Redesigning a minibinder against chorismate mutase

The target was a chorismate mutase from Actinomycetota, an enzyme that converts chorismate to prephenate on the way to the aromatic amino acids. The sequence used may represent a single domain.

Target: MAVRAIRGATQLEEDSRDHMLERVAEMVTDVMESNGLEVDDFISVIFTATSDLVAEFPAYAARRLGFGEVPLICARELEIDRSMPRVVRMMAHVETDLPRAEITHSYLHGAAALRSDLTRVRSVPDVDE

The binding site centred on target residues D30 to D41, where a helix ends in the loop G36, L37, E38. It extended to T96, D97 and L98, and to T104, L108 and R115. Much of this surface is acidic.

Starting design: NDEEAWERQRAIKRLRGKKHLLAKKMRRAVAAGPSSGNMEDAMSYARQMAEAQMEIEVLLAMQ

The predicted pose of the binder on its target:
Amino acid sequence: MAVRAIRGATQLEEDSRDHMLERVAEMVTDVMESNGLEVDDFISVIFTATSDLVAEFPAYAARRLGFGEVPLICARELEIDRSMPRVVRMMAHVETDLPRAEITHSYLHGAAALRSDLTRVRSVPDVDE
Amino acid sequence: NDEEAWERQRAIKRLRGKKHLLAKKMRRAVAAGPSSGNMEDAMSYARQMAEAQMEIEVLLAMQ
């Protein structure tokens, strides 16, 4: 049993409460299913959202999935001129038997373009978007 | 093509995740004791793991 970090990212089509909840739940579920995780395996989750997303907290999607006992925090993503709009990211720390090399990160919808920096074996990965 | 390869890799990763969760559930069932119910649960998880492994092998053969 070890602590592992897992990243996720997704893109929304609009800034609305229901769409935020839908797309973030999809991302969290993808992290869980791709890594064989249950809610009790999660230590914490940090969500970030780009400045164009203000309708709802991403963390509420996780609470609706049963993460009420998991520490959750939401923060604003850095505003970089060349970055993607309407992106929600997550950083989860979990307890698991999976080795680091077998951890699957989740990159959904338009954020799938960001996964290219995870398909390389390098000492210093490219900057995530 | 590249999209089909990506979809296959994603499917494989989800199946590996499923096997990992099933292995954890199987170990829990065994640890709960040798009752017939616990053993039936453990065998069901093992069978589901074997099915997931067969699906993985089919997908890998397509590469």

The 63-residue binder met the site with its first helix. Binder R10 formed a salt bridge with target D30, K24 with E38 and D41, R27 with D97, and R28 with E38. Binder W6 rested against target R115, K13 against T104, H20 against G36 and L98, and L21 against G36 and E38.

All structures were computed, and computation rather than measurement decided whether a change strengthened, weakened or preserved binding. Each round altered the working design, the best sequence found up to that point. Substitutions always refer to the binder.

Round 1. L21S was predicted to come out far behind the working design. Leucine had lain against target G36 and E38, whereas with serine the binder could not be placed reliably on the target. Glycine leaves the backbone exposed for a neighbour to cover, and a short polar side chain probably covered too little. The leucine was kept.

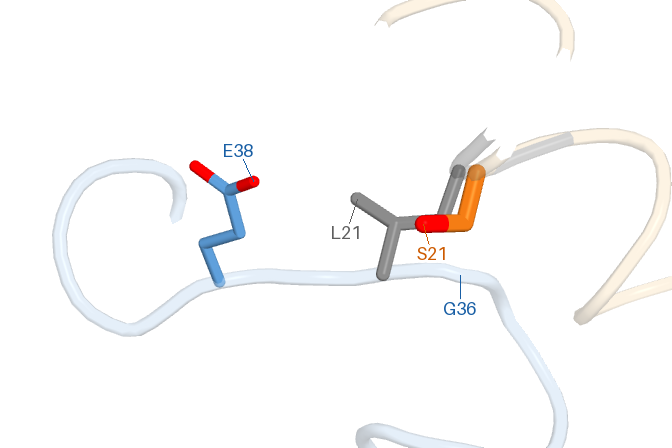
L21S beside target G36 and E38, with the old side chain in gray, the new one in orange and target residues in blue. These views use one predicted model apiece and draw its polar contacts as dashes; some don't hold up in repeat predictions, and the text doesn't count them.

Round 2. L21I appeared in the model to impair binding severely. Despite having the same size and a similar hydrophobicity, isoleucine gave no dependable complex. It branches closer to the backbone than leucine does, which suggested that the fit against target G36 and E38 depended on shape. L21 again stayed.

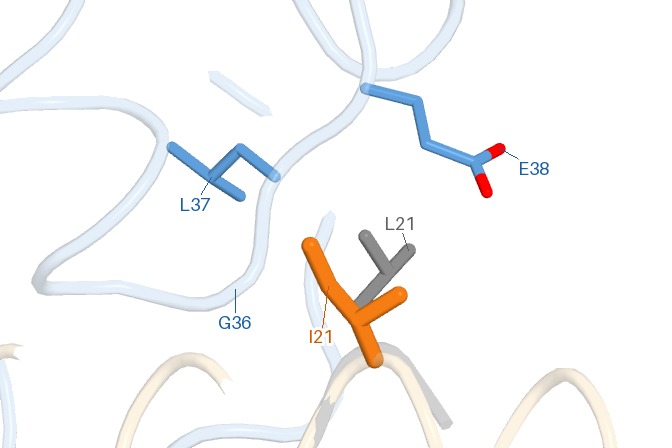
L21I with target G36, L37 and E38.

Round 3. The computed outcome of G17L and K24R for engagement of the target was a large loss. Binder G17 had only grazed target E33 to G36, while K24 had paired with E38 and D41. The variant had no convincing bound position and was discarded. Leucine may have crowded the target, or the broader arginine tip may have suited the acids poorly, but the two effects could not be separated.

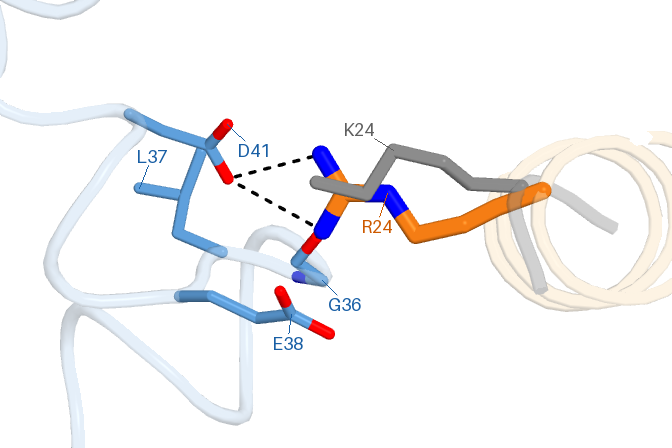
K24R with target G36, L37, E38 and D41.

Round 4. R14K with R28F was expected to fall behind the working design. Binder R14 had merely brushed target D30, E33 and S34, and lysine gained a salt bridge to E33. Phenylalanine at 28 gave up the bridge to E38 and found no stable replacement. The lost pairing may have outweighed the new one, although neither substitution was examined alone. Both were dropped.

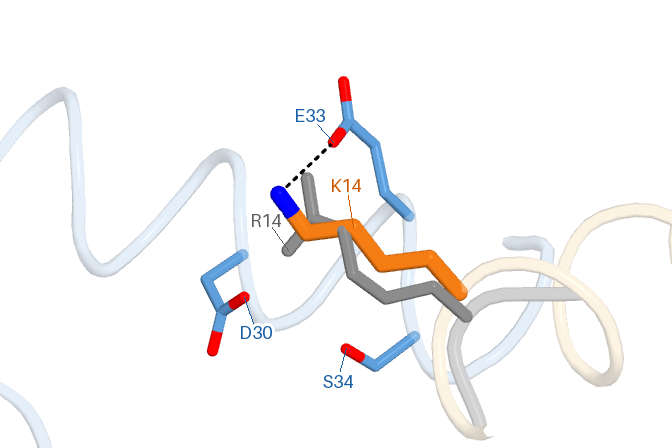
R14K with target D30, E33 and S34.

Round 5. K13Q appeared to improve predicted binding. Lysine had simply leaned on target T104, while glutamine kept that contact and added a hydrogen bond to it. A neutral amide can both donate and accept hydrogen bonds, which plausibly made it the better partner for threonine. K13Q entered the working design. In the updated model, binder H20 also hydrogen-bonded to target D97 and the backbone of N35, and W6 had no persistent contact.

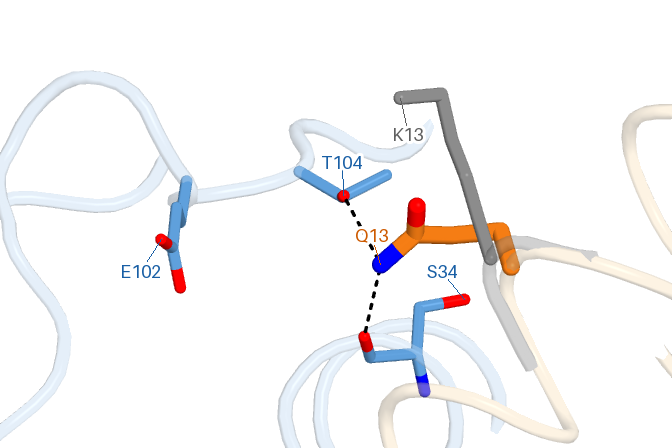
K13Q with target S34, E102 and T104.

Round 6. The modelled outcome of L21Y and R27H was a loss in binding. Tyrosine still lay against target G36 and E38, so leucine was not the only residue able to occupy this spot. Histidine, shorter than arginine and mostly uncharged, lost the salt bridge to D97. Either substitution could have caused the decline, and neither was retained.

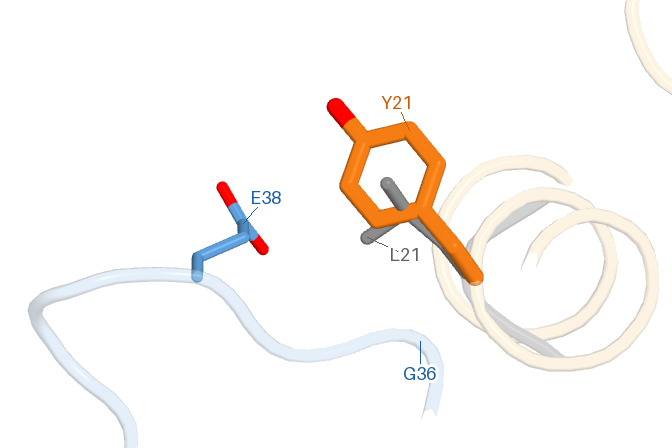
L21Y with target G36 and E38.

Round 7. R27K was predicted to finish about level with the working design. Lysine kept the positive charge but made no lasting contact in place of the bridge to target D97. That bridge therefore seemed to contribute little, as is common for ion pairs exposed to water. With no clear gain, the working design was left unchanged.

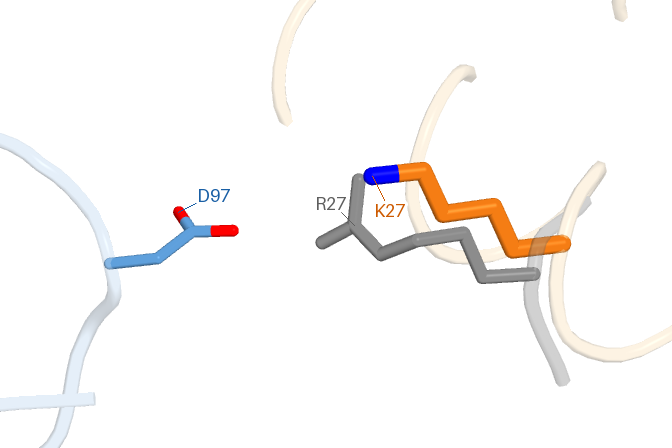
R27K with target D97.

Round 8. R14E with L21N appeared to weaken modelled binding greatly. Binder R14 had been in slight contact with target E33 and S34, and L21 had covered G36 and E38. No reliable complex emerged once they were replaced. Glutamate may have been repelled by E33, but given the earlier results at 21, the small polar asparagine could have been enough by itself. The pair was rejected.

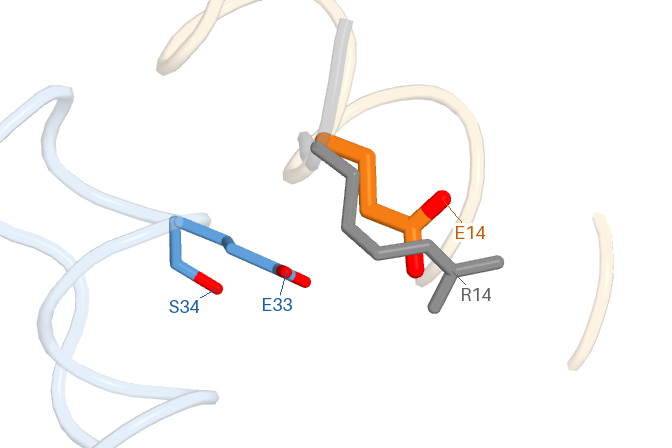
R14E with target E33 and S34.

Round 9. The computed outcome of H20F was essentially no change in binding. Histidine had touched target L98 and hydrogen-bonded to D97 and the N35 backbone. Phenylalanine could not form those bonds, but settled against G36, D97 and L98. Broader contact by a flat ring apparently compensated for the missing polar interactions. Histidine remained in the working design.

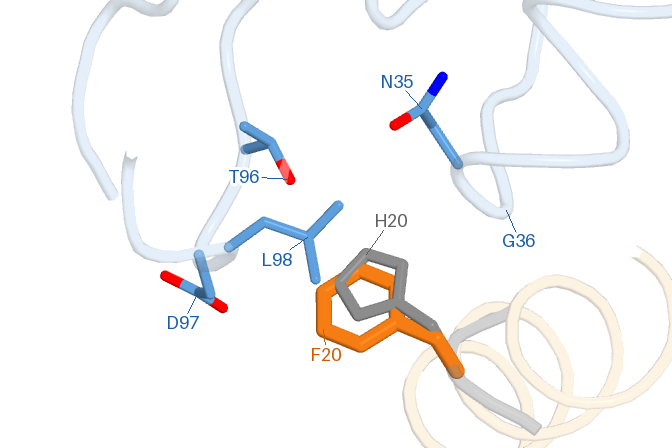
H20F with target N35, G36, T96, D97 and L98.

Round 10. W6Y with H20R was expected to come out far behind the working design. Tyrosine at 6 gained contact and a hydrogen bond with target R115, and binder R10 gained a hydrogen bond to S34. Arginine at 20, however, kept only the contact with L98, losing the bonds to N35 and D97, and the bridge from binder R27 to D97 disappeared. Removal of the ring at 20 was a plausible cause, though W6Y could not be excluded. Neither was carried forward.

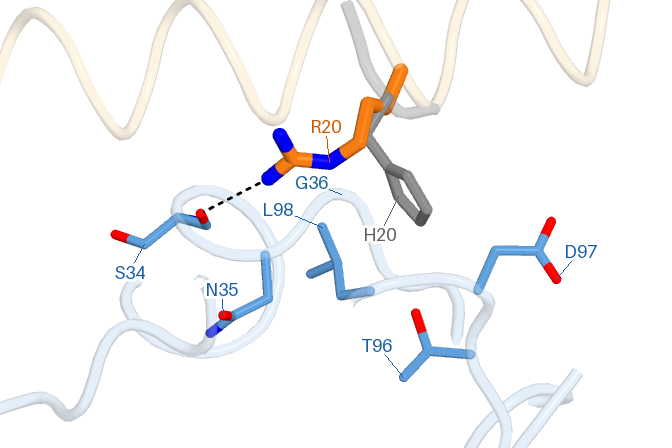
H20R with target S34, N35, G36, T96, D97 and L98.

Round 11. G17A appeared to impair predicted binding. Where glycine had only skimmed target E33 to G36, the new methyl group pressed against S34 and N35, and binder Q13 lost its close fit against T104. Alanine usually stabilizes a helix relative to glycine, but here even one extra carbon seemed to hold the binder away from its preferred position. This would also fit the result with leucine in round 3. G17 was kept.

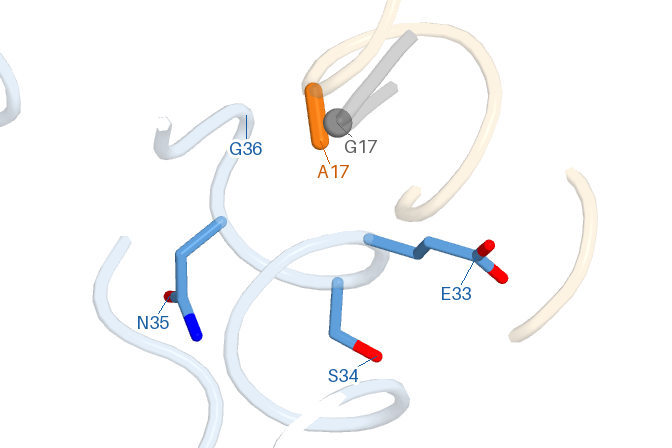
G17A with target E33, S34, N35 and G36.

Round 12. The predicted outcome of H20S and L21H for engagement of the target was a large loss. The original side chains had together spanned target N35, G36, E38, D97 and L98, and without them the binding arrangement was uncertain. Serine removed a ring and histidine made position 21 more polar, so either could have been responsible. The variant was set aside.

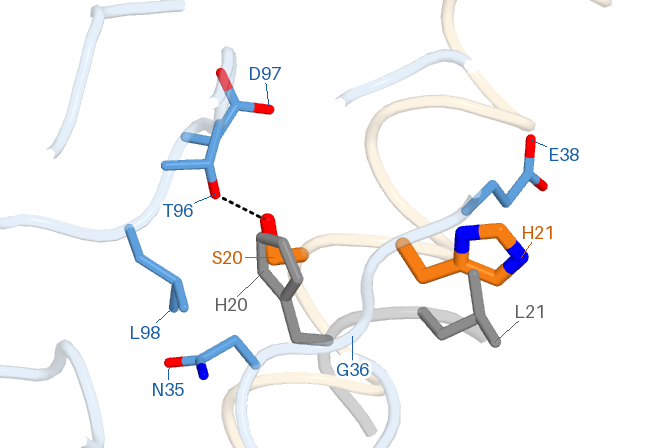
H20S and L21H with target N35, G36, E38, T96, D97 and L98.

Round 13. H20M was predicted to fall far behind the working design. Methionine still reached target L98 but lost the hydrogen bonds to N35 and D97, and binder R27 again parted from D97. Phenylalanine had been tolerated without those bonds, so the comparison suggested that this position needed a flat, rigid ring more than hydrophobicity alone. H20 stayed.

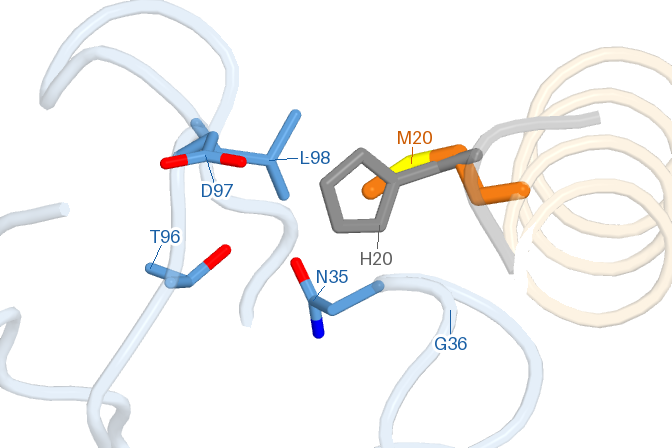
H20M with target N35, G36, T96, D97 and L98.

Round 14. R27M with R28I appeared to reduce modelled binding. The salt bridges to target D97 and E38 both vanished, and neither hydrophobic replacement found a steady partner. Since the D97 bridge had proved dispensable in round 7, suspicion fell on position 28, although removing two positive charges near an acidic surface could also have mattered. Both substitutions were discarded.

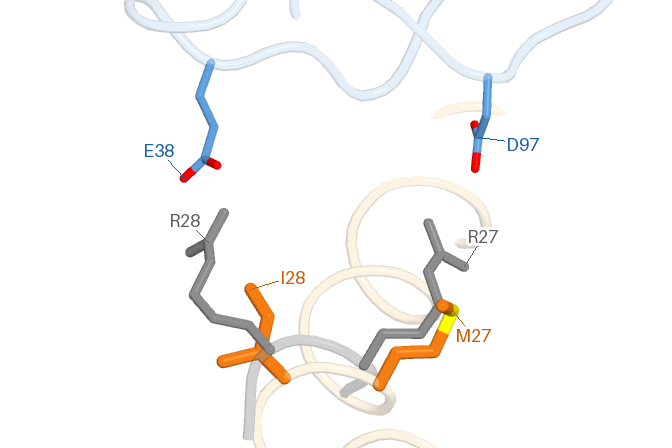
R27M and R28I with target E38 and D97.

Round 15. The computed outcome of Q9I and R27G was an improvement in binding. Position 9 had no stable target contact before or after, and glycine at 27 gave up the bridge to target D97. Elsewhere, binder K24 gained a hydrogen bond to the backbone of target G36. The helix may have seated slightly differently, but direct contacts at the substituted positions did not explain the gain, and neither substitution could be credited alone. Both entered the working design.

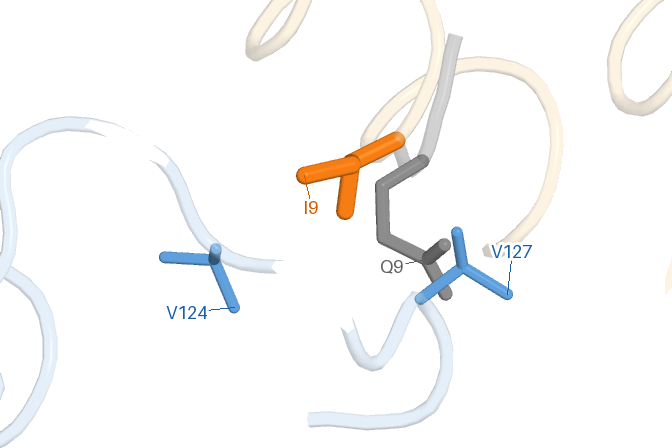
Q9I with target V124 and V127.

Round 16. R16F with K24Y was expected to come out far behind the working design. Binder R16 had made no regular contact, whereas K24 had engaged target E38, D41 and the G36 backbone. The variant could not be positioned with confidence. Tyrosine lacks the charge to pair with those acids, making K24Y the likelier cause, though it was not isolated. The pair was dropped.

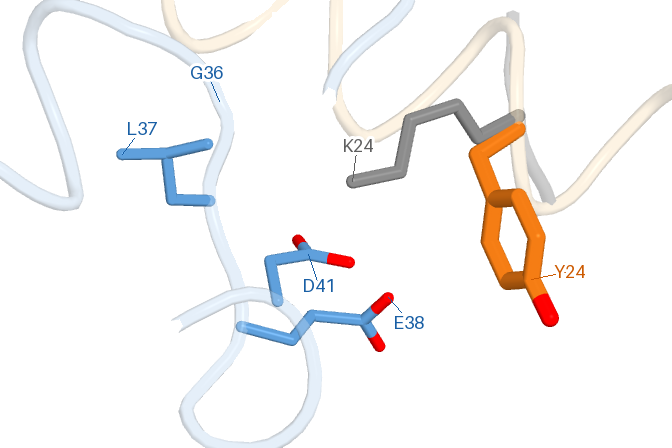
K24Y with target G36, L37, E38 and D41, shown with the variant laid onto the earlier design's pose.

Round 17. R28A appeared to impair predicted binding. Alanine lost the salt bridge to target E38, and binder K24 also lost its hydrogen bond to G36. This single substitution supported what rounds 4 and 14 had hinted, that R28 helped secure this end of the interface, perhaps partly by keeping K24 in position. The arginine was retained.

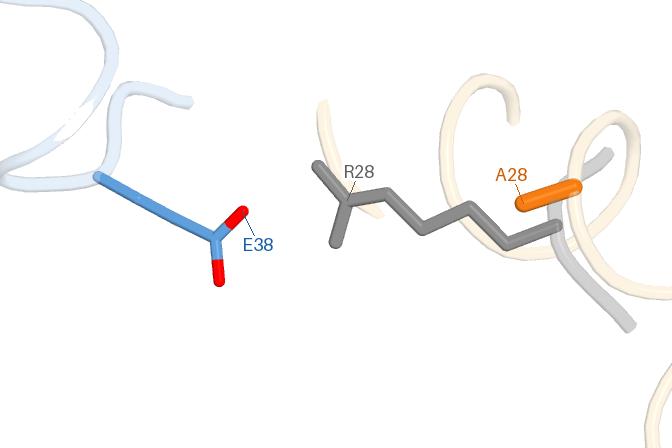
R28A with target E38.

Round 18. The modelled outcome of R14T and L21I was a large loss in binding. Binder R14 had scarcely reached target E33 and S34, while L21 had fitted against G36 and E38. The variant yielded no trustworthy complex and was rejected. L21I alone had done the same in round 2, so little could be learned about threonine at 14.

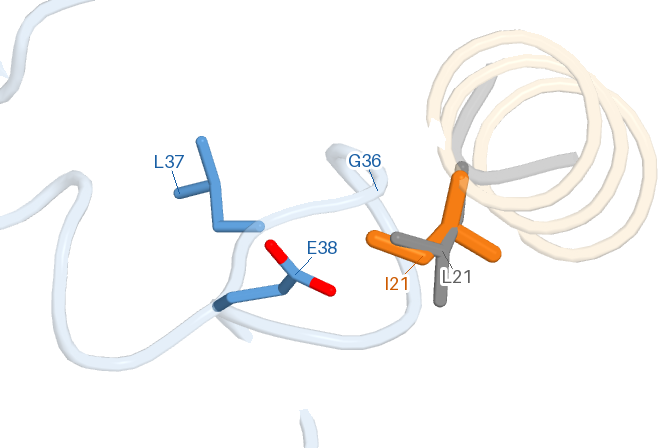
L21I with target G36, L37 and E38.

The best design overall came from round 15 and carried Q9I, K13Q and R27G. It was predicted to bind far better than the starting design, with a confidently modelled interface.

Final design: NDEEAWERIRAIQRLRGKKHLLAKKMGRAVAAGPSSGNMEDAMSYARQMAEAQMEIEVLLAMQ

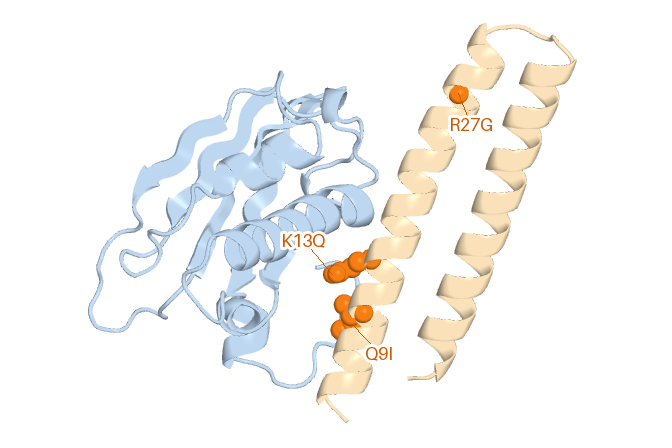
The final complex, with the target in pale blue, the binder in pale orange and side chains that differ from the start as orange spheres.

The predictions favored a helix lying close against the target loop around G36. At binder position 17 that meant glycine, since even alanine was a setback. Position 20 called for a flat ring, histidine or phenylalanine, beside target D97 and L98. Position 21 was best served by leucine over G36 and E38. Toward one end of the interface, the models favored positive side chains, K24 for target E38 and D41 and R28 for E38, although K24 was never changed alone. Toward the other, they preferred glutamine to lysine at 13, opposite target T104. Binder R10 paired with target D30 and W6 rested on R115, but their individual contributions were not established.

The predictions argued against bulk at 17, flexible chains at 20, serine or isoleucine at 21, and loss of the charge at 28. They did not reward every charge pair on this acidic surface, for the bridge from position 27 to target D97 could be given up, while the one from 28 to E38 was worth keeping.